A protein surface that mixes aromatic rings with charged side chains poses an awkward chemical problem. A binder has to cover the greasy parts closely, yet any polar group it buries along the way loses its water and needs a new partner. The target here, an SRPBCC domain-containing protein from Arthrobacter, offered such a surface, spread over helices, loops and a little strand.

Target sequence: MSQAPDAFGELTRDGDAVDVRLTMNYDVAAENLWQAITTASHLASWFATVEGELTEGGRCHVVFNEDNPEQRINGTIEECVTAQRLVLGWEMESHPDSTVIAELSDAGSPGSGPGTTLVLEHLRMRDDTAAAYAAGWQAYLEALEGHLAGRTDIKDRWETRWQALLPVYLHSVSELQH

Starting design, a 72-residue minibinder: DEDREEIIELLRIIIKLKKELRKLKKSGDDEDTKEKKKEIKEKLKYYKDKFIKYVKDNGDYSFFLPFFTFFI

The predicted pose of the binder on its target:
């Protein structure tokens, strides 16, 4: 492990809220990446237990902590364009509603094989929770890479990465202008 | 600051214990493993309760509580 975490999420002030944008490249075709981010069995490996309909107008429930399944995110699928774009209303108790956007774009070439760029945004987060979310999303995007590579110790790695990234993102939020 | 460092230390302890518990869950159900699992679960409850109390008592850090209950 390097001596310092390499945080790549971009935080910006959005009125009284904070947005995060993370960009990551994966060595798979967009259709394969789409399956990994929209199929319950894949999501359970690198992300969370997701129940419900991941289709436009559908609703889903996201449970990260199986020891406390009553604490869940209620998701509303606002847009769903296969292999291109997913827009999710992100609703949780004690937190203003926010929006998560995943956009996929082709990054492959005939000479280098399949590739996909994922841009993930979480918009209108409370500024006091934004650092924790940014660290969490980066750790999940790194876990997604592990999932696509067939790794099996993903849960252990997420928590370690989140812990390492949190102080860096706390500093980043503290530097944002009011 | 000192409060921020304490919160991060409590999180580190909780995460370490969660990792140990997952490792033991893969080891089966012999009596030594069951006793170790019980011990870790008790420590995990202790440190989770301590974290929750600390962030509630230190209002500037209460923002961790919603994230913690959903994700940790």
């Amino acid at each position: 492990m390097s001596q310092a975490p390499d945080a790549f999420g971009e935080l910006t002030r959005d009125g009284d809220a904070v947005d995060v944008r993370l960009t990551m490249n994966y060595d798979v075709a967009a259709e394969n990446l789409w399956q990994a981010i929209t199929t319950a069995s894949h999501l359970a490996s690198w992300f969370a237990t997701v129940e419900g309909e991941l289709t436009e107008g559908g609703r889903c429930h996201v449970v990260f902590n199986e020891d406390n399944p009553e604490q869940r995110i209620n998701g509303t699928i606002e847009e769903c364009v296969t292999a291109q774009r997913l827009v999710l209303g992100w609703e949780m108790e004690s937190h203003p509603d926010s929006t998560v956007i995943a956009e996929l774009s082709d990054a492959g070439s005939p000479g280098s094989g399949p590739g996909t760029t994922l841009v993930l945004e979480h918009l209108r987060m409370r500024d006091d929770t934004a650092a924790a979310y940014a660290a969490g999303w980066q750790a999940y995007l790194e876990a997604l890479e592990g999932h696509l590579a067939g790794r099996t110790d993903i849960k252990d790695r997420w928590e370690t990465r989140w812990q390492a990234l949190l102080p860096v993102y706390l500093h980043s939020v503290s530097e944002l202008q009011h | 600051d000192e409060d921020r460092e304490e919160i991060i230390e409590l999180l580190r302890i909780i995460i370490k214990l969660k990792k140990e518990l997952r490792k033991l869950k893969k080891s089966g159900d012999d009596e030594d493993t069951k006793e170790k699992k019980k011990e870790i679960k008790e420590k995990l409850k202790y440190y989770k309760d301590k974290f929750i109390k600390y962030v509630k008592d230190n209002g500037d850090y209460s923002f961790f509580l919603p994230f913690f209950t959903f994700f940790i």

In the starting model, the binder's first helix lay along the target from D156 to L170, while its phenylalanine-rich third helix reached toward target residues such as M92, Y133 and W162. Each candidate was made from the current lead, initially this design, and compared with it. All structures and outcomes were computed: a structure prediction model's rating of the interface settled each comparison, and nothing was measured.

The first candidate combined F67→V and F70→T in the third helix. Binder F67 had rested against the target's A132, Y133 and W162, and F70 against Q71, R72, I73 and M92. The pair made a poorer predicted binder, which the model could not place with confidence. Trading two large rings for short, branched side chains probably removed too much nonpolar surface, though the blame could not be divided.

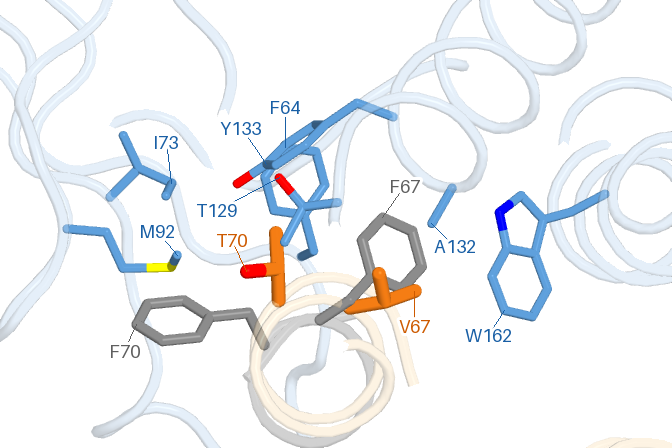
F67→V and F70→T near target I73, M92, Y133 and W162, with old side chains in gray, new ones in orange and target residues in blue. Throughout, dashed lines are the polar contacts of just the one model drawn; the text goes by what most predictions agree on, which may be fewer bonds.

F67→L came next, changing only the ring that met target A132, Y133 and W162. It was inferior by the score and yielded no reliable pose. Leucine is hydrophobic too, so the result suggested that this spot needed the size or flat face of a ring beside the two target aromatics.

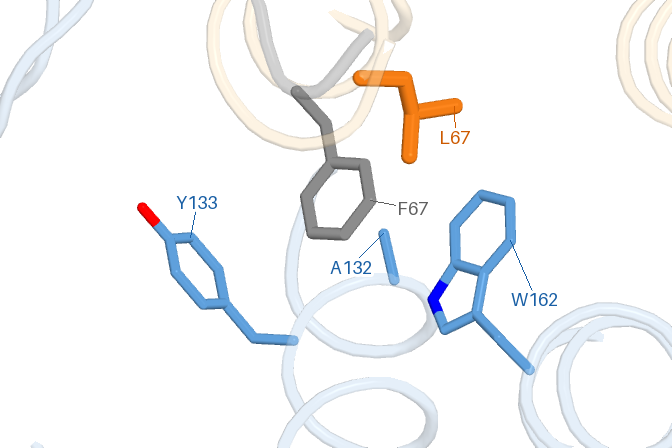
F67→L beside target A132, Y133 and W162.

Another candidate paired R22→G with I72→L. Binder R22 had formed salt bridges from the first helix to target D156 and E159, and I72, at the binder's tip, had leaned on W158 and W162. This was a poorer predicted binder, with no dependable placement. Glycine gives up the charge and tends to loosen a helix, but the altered branching at position 72 may also have mattered.

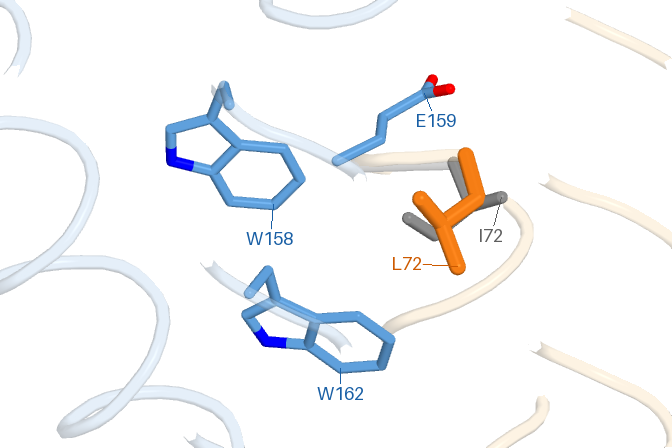
I72→L beside target W158, E159 and W162.

L11→Y and T69→L were then tried together. The binder's L11 had sat against target W162, whereas T69 only grazed N65, N68 and Q71. By the score the candidate was inferior, and its position on the target was uncertain. Tyrosine might have crowded the tryptophan, or leucine might have suited the polar loop badly.

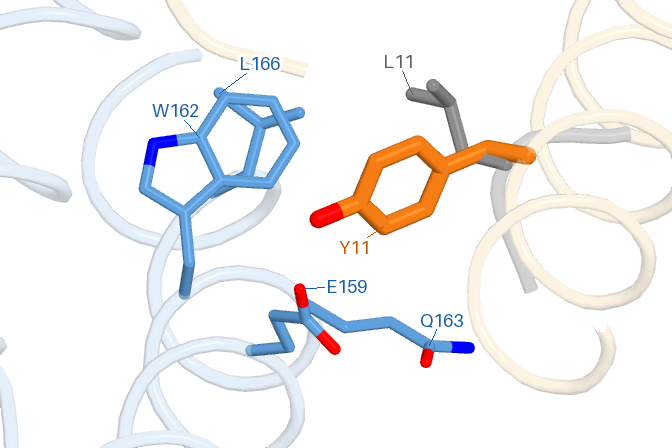
L11→Y among target E159, W162, Q163 and L166.

K18→Y and F71→L replaced a lysine that had formed a salt bridge with target E159 and a ring that had touched the target's F64 and Y133. The result was a poorer predicted binder, again without a trustworthy pose. Losing either the charge pair or the ring could have accounted for it.

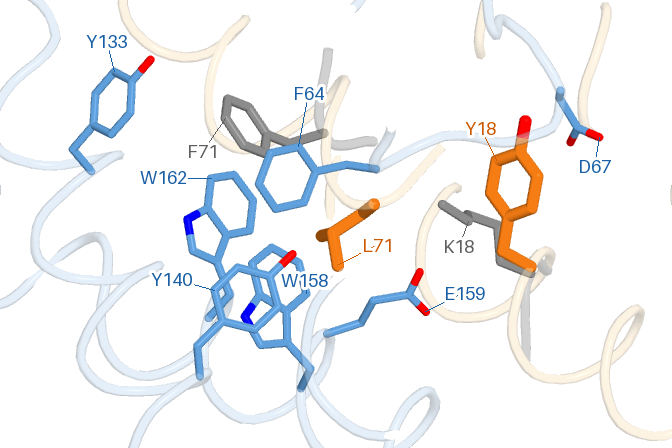
K18→Y and F71→L laid onto the earlier design's pose, near target F64, Y133 and E159.

F70→I, on its own, changed the residue lying across target Q71, R72, I73 and M92. This candidate was a better predicted binder and became the current lead. The isoleucine met the target's F64 and Q71, its backbone formed a hydrogen bond with that of N65, and the backbone of binder I72 gained a bond to N65 as well. A more compact but still hydrophobic side chain may have let the end of the helix settle against this loop.

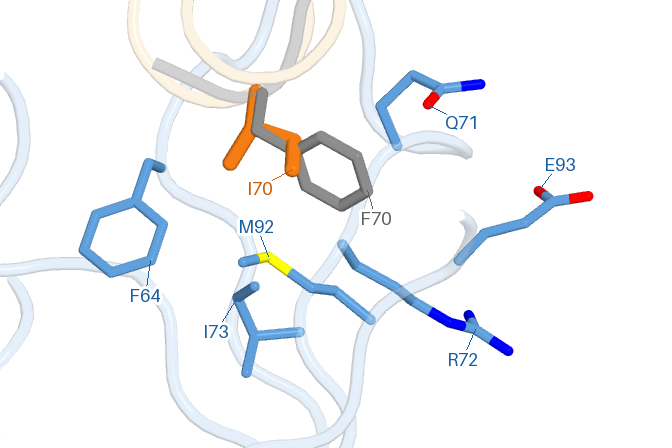
F70→I with target F64, Q71, R72, I73 and M92.

Near the binder's other end, R4→Y replaced an arginine that had touched target L170 and donated a hydrogen bond to the backbone of P167. The score was essentially unchanged, and the lead kept its arginine. Tyrosine retained the L170 contact without the hydrogen bond, so that bond seemed dispensable, at least with a ring in its place.

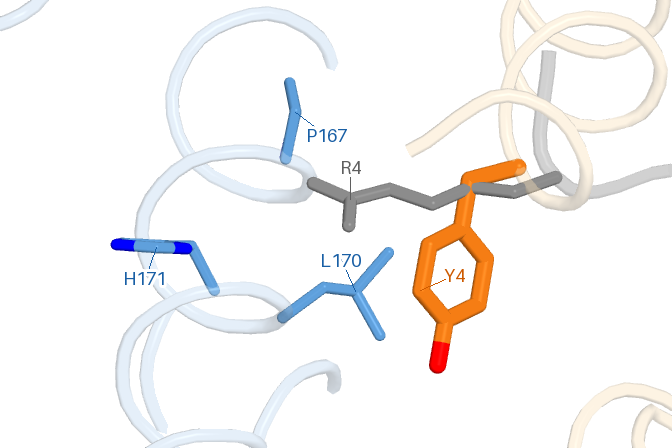
R4→Y near target P167, L170 and H171.

The next candidate carried I40→T and F71→H. Binder I40, in the second helix, had no consistent contact with the target, while F71 lay against the target's F64 and Y133. The combination was superior by the score, and both substitutions were carried forward. H71 kept the two aromatic neighbors and added a hydrogen bond to Y133, while T40 stayed clear of the interface. Nearby, binder F63 moved to target R126 and gained a backbone hydrogen bond to T129. Histidine, a flat ring that can also pair with a hydroxyl, was the likelier contributor, but this comparison could not separate the two changes.

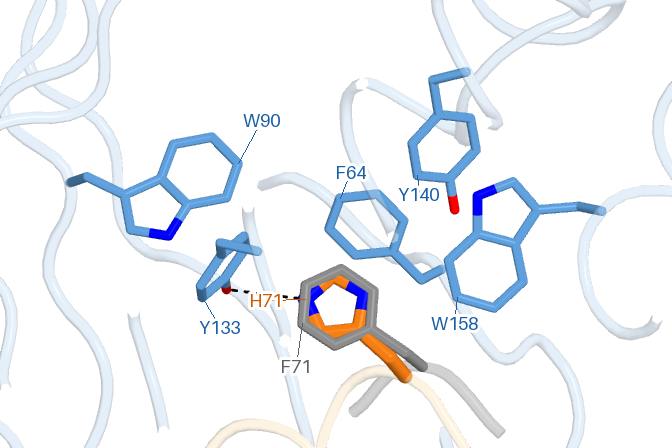
F71→H among target F64, W90, Y133, Y140 and W158.

K19→E was combined with D60→V. The binder's K19 had been hydrogen-bonded to target T160, and D60 had only brushed D128. A far poorer predicted binder resulted, one the model could not dock convincingly. Glutamate would have brought negative charge close to target D156 and E159, a plausible source of repulsion, although the valine was not tested separately.

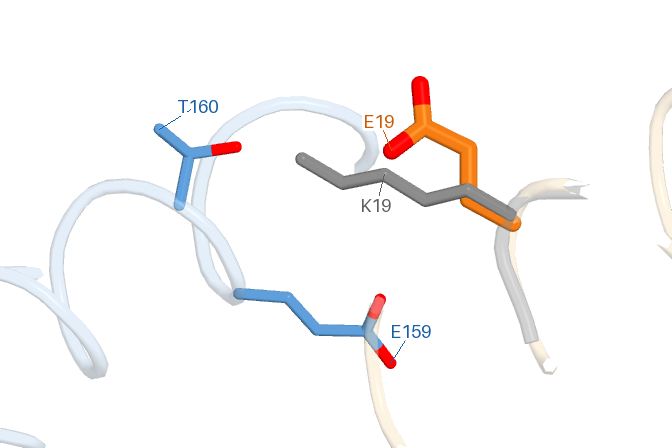
K19→E laid onto the earlier design's pose, near target E159 and T160.

I70→L and H71→Y altered adjacent binder residues. I70 had by then been touching the target's F64, I73 and M92, and H71 had held its bond to Y133. This candidate was markedly inferior by the score. L70 kept the isoleucine's partners and added R72, but Y71 left Y133 for Y140 and W158, retaining only target F64. The backbone bond from binder F63 to T129 also disappeared. The contacts pointed more toward position 71, without clearing the leucine.

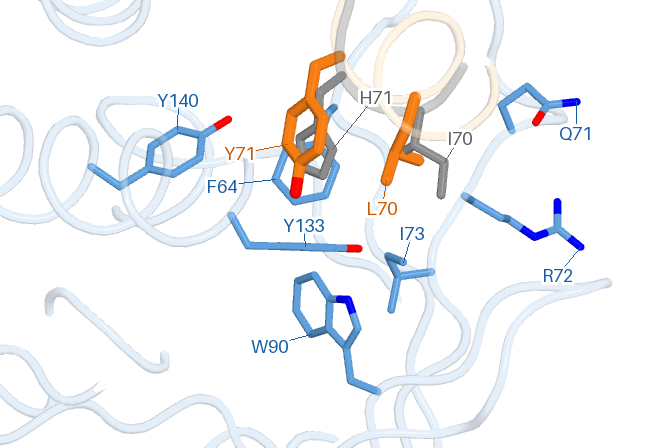
I70→L and H71→Y among target F64, R72, I73, Y133 and Y140.

T69→N changed a third-helix residue that, in the current lead, rested on target Q71. Modest as it looked, it produced a much poorer predicted binder. The asparagine met the target's F64 and N65, and the whole pose shifted: binder R4 left L170 for D128, and I8 lost P167. Threonine may have helped set the binder's orientation, though the local contacts did not explain so large a move.

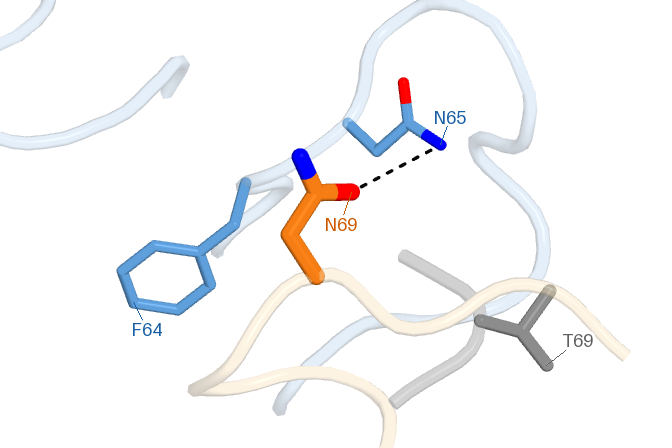
T69→N near target F64 and N65, with the old binder laid onto the new pose.

I8→L and F63→D affected separate helices. Binder I8 had touched target P167 and L170, while F63 had lain against H95 and R126 with its backbone bonded to T129. Together they gave a better predicted binder, which took over as the current lead. L8 covered L166 and P167, and D63 sat by R126 and D128, preserving the T129 bond. An aspartate plausibly suited this polar patch with its arginine, but the leucine's new packing could equally have supplied the gain.

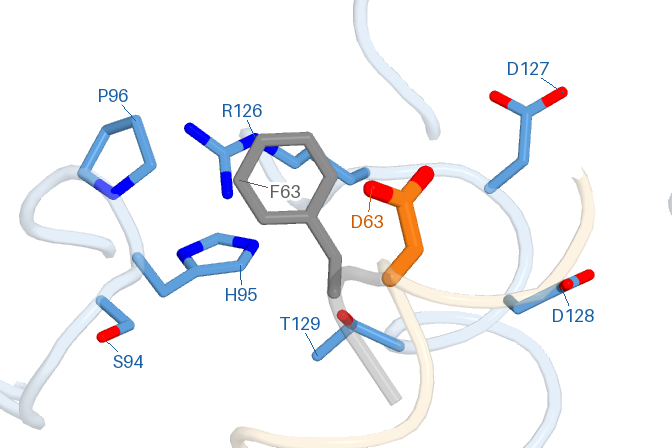
F63→D near target H95, R126, D128 and T129.

H71→Y was then tested alone, replacing the histidine that touched the target's F64 and hydrogen-bonded to Y133. The candidate was far inferior by the score. Tyrosine reached both rings but made no hydrogen bond to Y133, and binder D63 lost its backbone bond to T129, even as it gained a salt bridge to R126. A polar group was evidently not enough; tyrosine's longer reach probably put its hydroxyl in the wrong place.

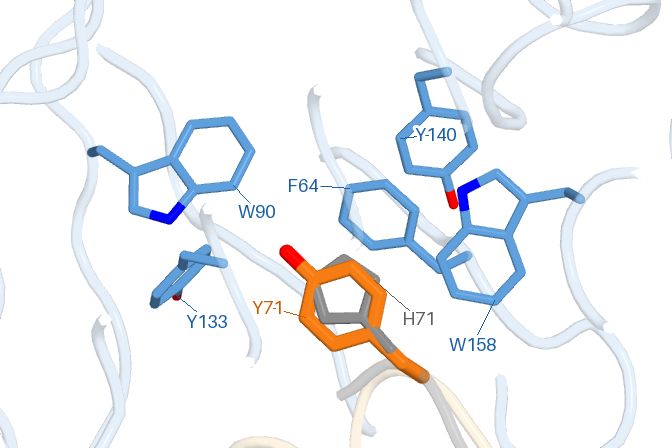
H71→Y among target F64, W90, Y133, Y140 and W158.

F64→L concerned the binder's own F64, which had spread over target D128, A132, W162 and L166. This one was a better predicted binder and became the current lead. Leucine retained only D128, so its own contacts did not explain the improvement. Elsewhere, binder D63 formed a salt bridge with R126, K19 reached D156, and R4 bonded to the backbone of P167. The smaller side chain may have allowed both helices to reseat.

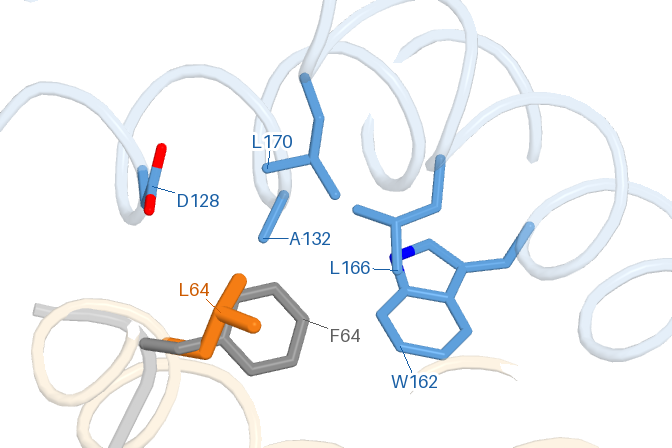
Binder F64→L near target D128, A132, W162 and L166.

K19→N and H71→I replaced two hydrogen-bonding residues: K19 had touched target D156 and bonded to T160, and H71 had bonded to Y133 beside the target's F64. The candidate proved a far poorer predicted binder, with no credible pose. Asparagine lacks lysine's length and charge, and isoleucine offers neither a ring nor a polar group, so either could have been responsible.

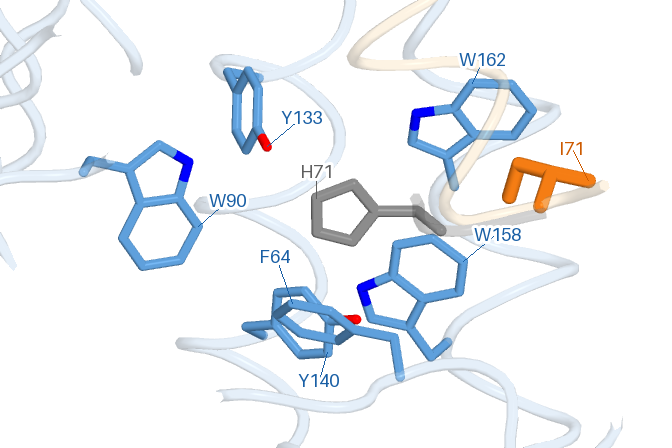
H71→I laid onto the earlier design's pose, near target F64, Y133 and W158.

H71→F put the original ring back in place of the histidine bonded to target Y133 and resting on target F64. By the score it was greatly inferior. Phenylalanine kept both neighbors but could not make the hydrogen bond. The binder also lost the D63 backbone bond to T129 and a salt bridge from K25 to target D67. This single substitution showed that histidine itself mattered in this lead, most likely because it combined a small ring with a well-placed nitrogen.

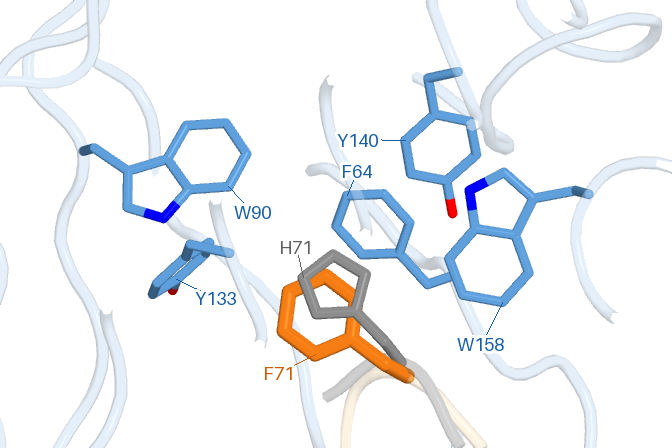
H71→F among target F64, W90, Y133, Y140 and W158.

L11→E and L64→I changed binder leucines that had touched target W162 and D128, respectively. The outcome was a much poorer predicted binder. E11 still lay against W162, I64 switched to L166, and binder I70 lost R72. Holding a carboxylate against a tryptophan was probably costly, though the isoleucine may have contributed.

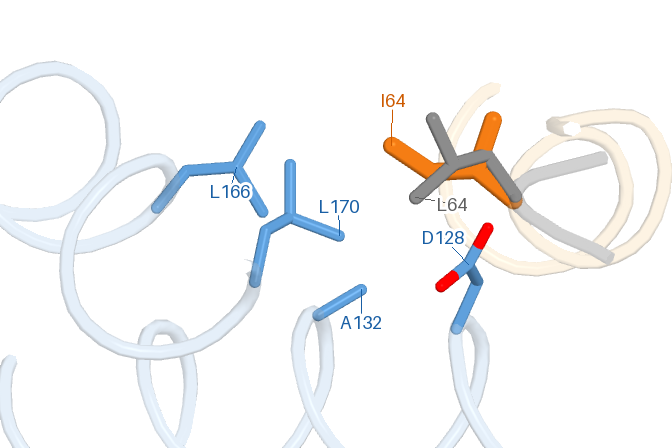
L64→I near target D128, A132, L166 and L170.

The best design overall was therefore the lead that emerged from F64→L, carrying I8→L, I40→T, F63→D, F64→L, F70→I and F71→H. It was a far better predicted binder than the starting design, and its interface was modelled with confidence.

Final sequence: DEDREEILELLRIIIKLKKELRKLKKSGDDEDTKEKKKETKEKLKYYKDKFIKYVKDNGDYSDLLPFFTIHI

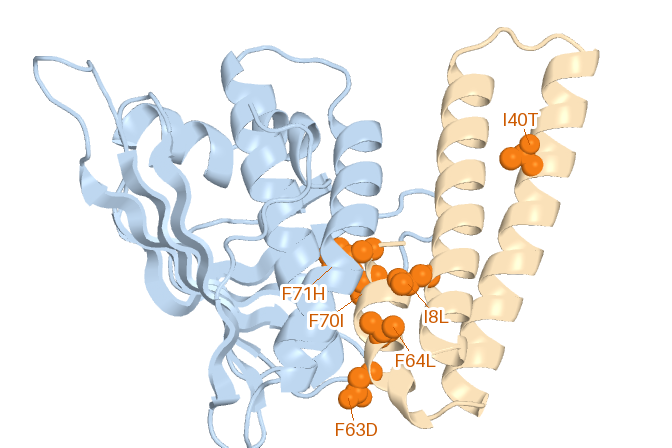
The final complex, with the target in pale blue, the binder in pale orange and side chains that differ from the start as orange spheres.

For this target, the predictions favored a nonpolar center with precisely placed polar groups around it. In the third helix, that meant phenylalanine at binder position 67 against target Y133, W158 and W162, and histidine at 71 to hydrogen-bond with Y133. They preferred threonine to asparagine at 69, and isoleucine at 70 and leucine at 64 to the original rings. Aspartate at 63 paired with target R126, although it was only introduced alongside leucine at 8, which rested on P167.

On evidence from paired substitutions, the predictions also favored keeping binder L11 and I72 against the target's tryptophans, and positive side chains at 18, 19 and 22 facing D156, E159 and T160. Position 4 accepted arginine or tyrosine. The changes to avoid were shrinking the ring at 67, replacing the histidine at 71 even with another aromatic, and, less certainly, putting negative charge beside W162 or the target's acidic patch.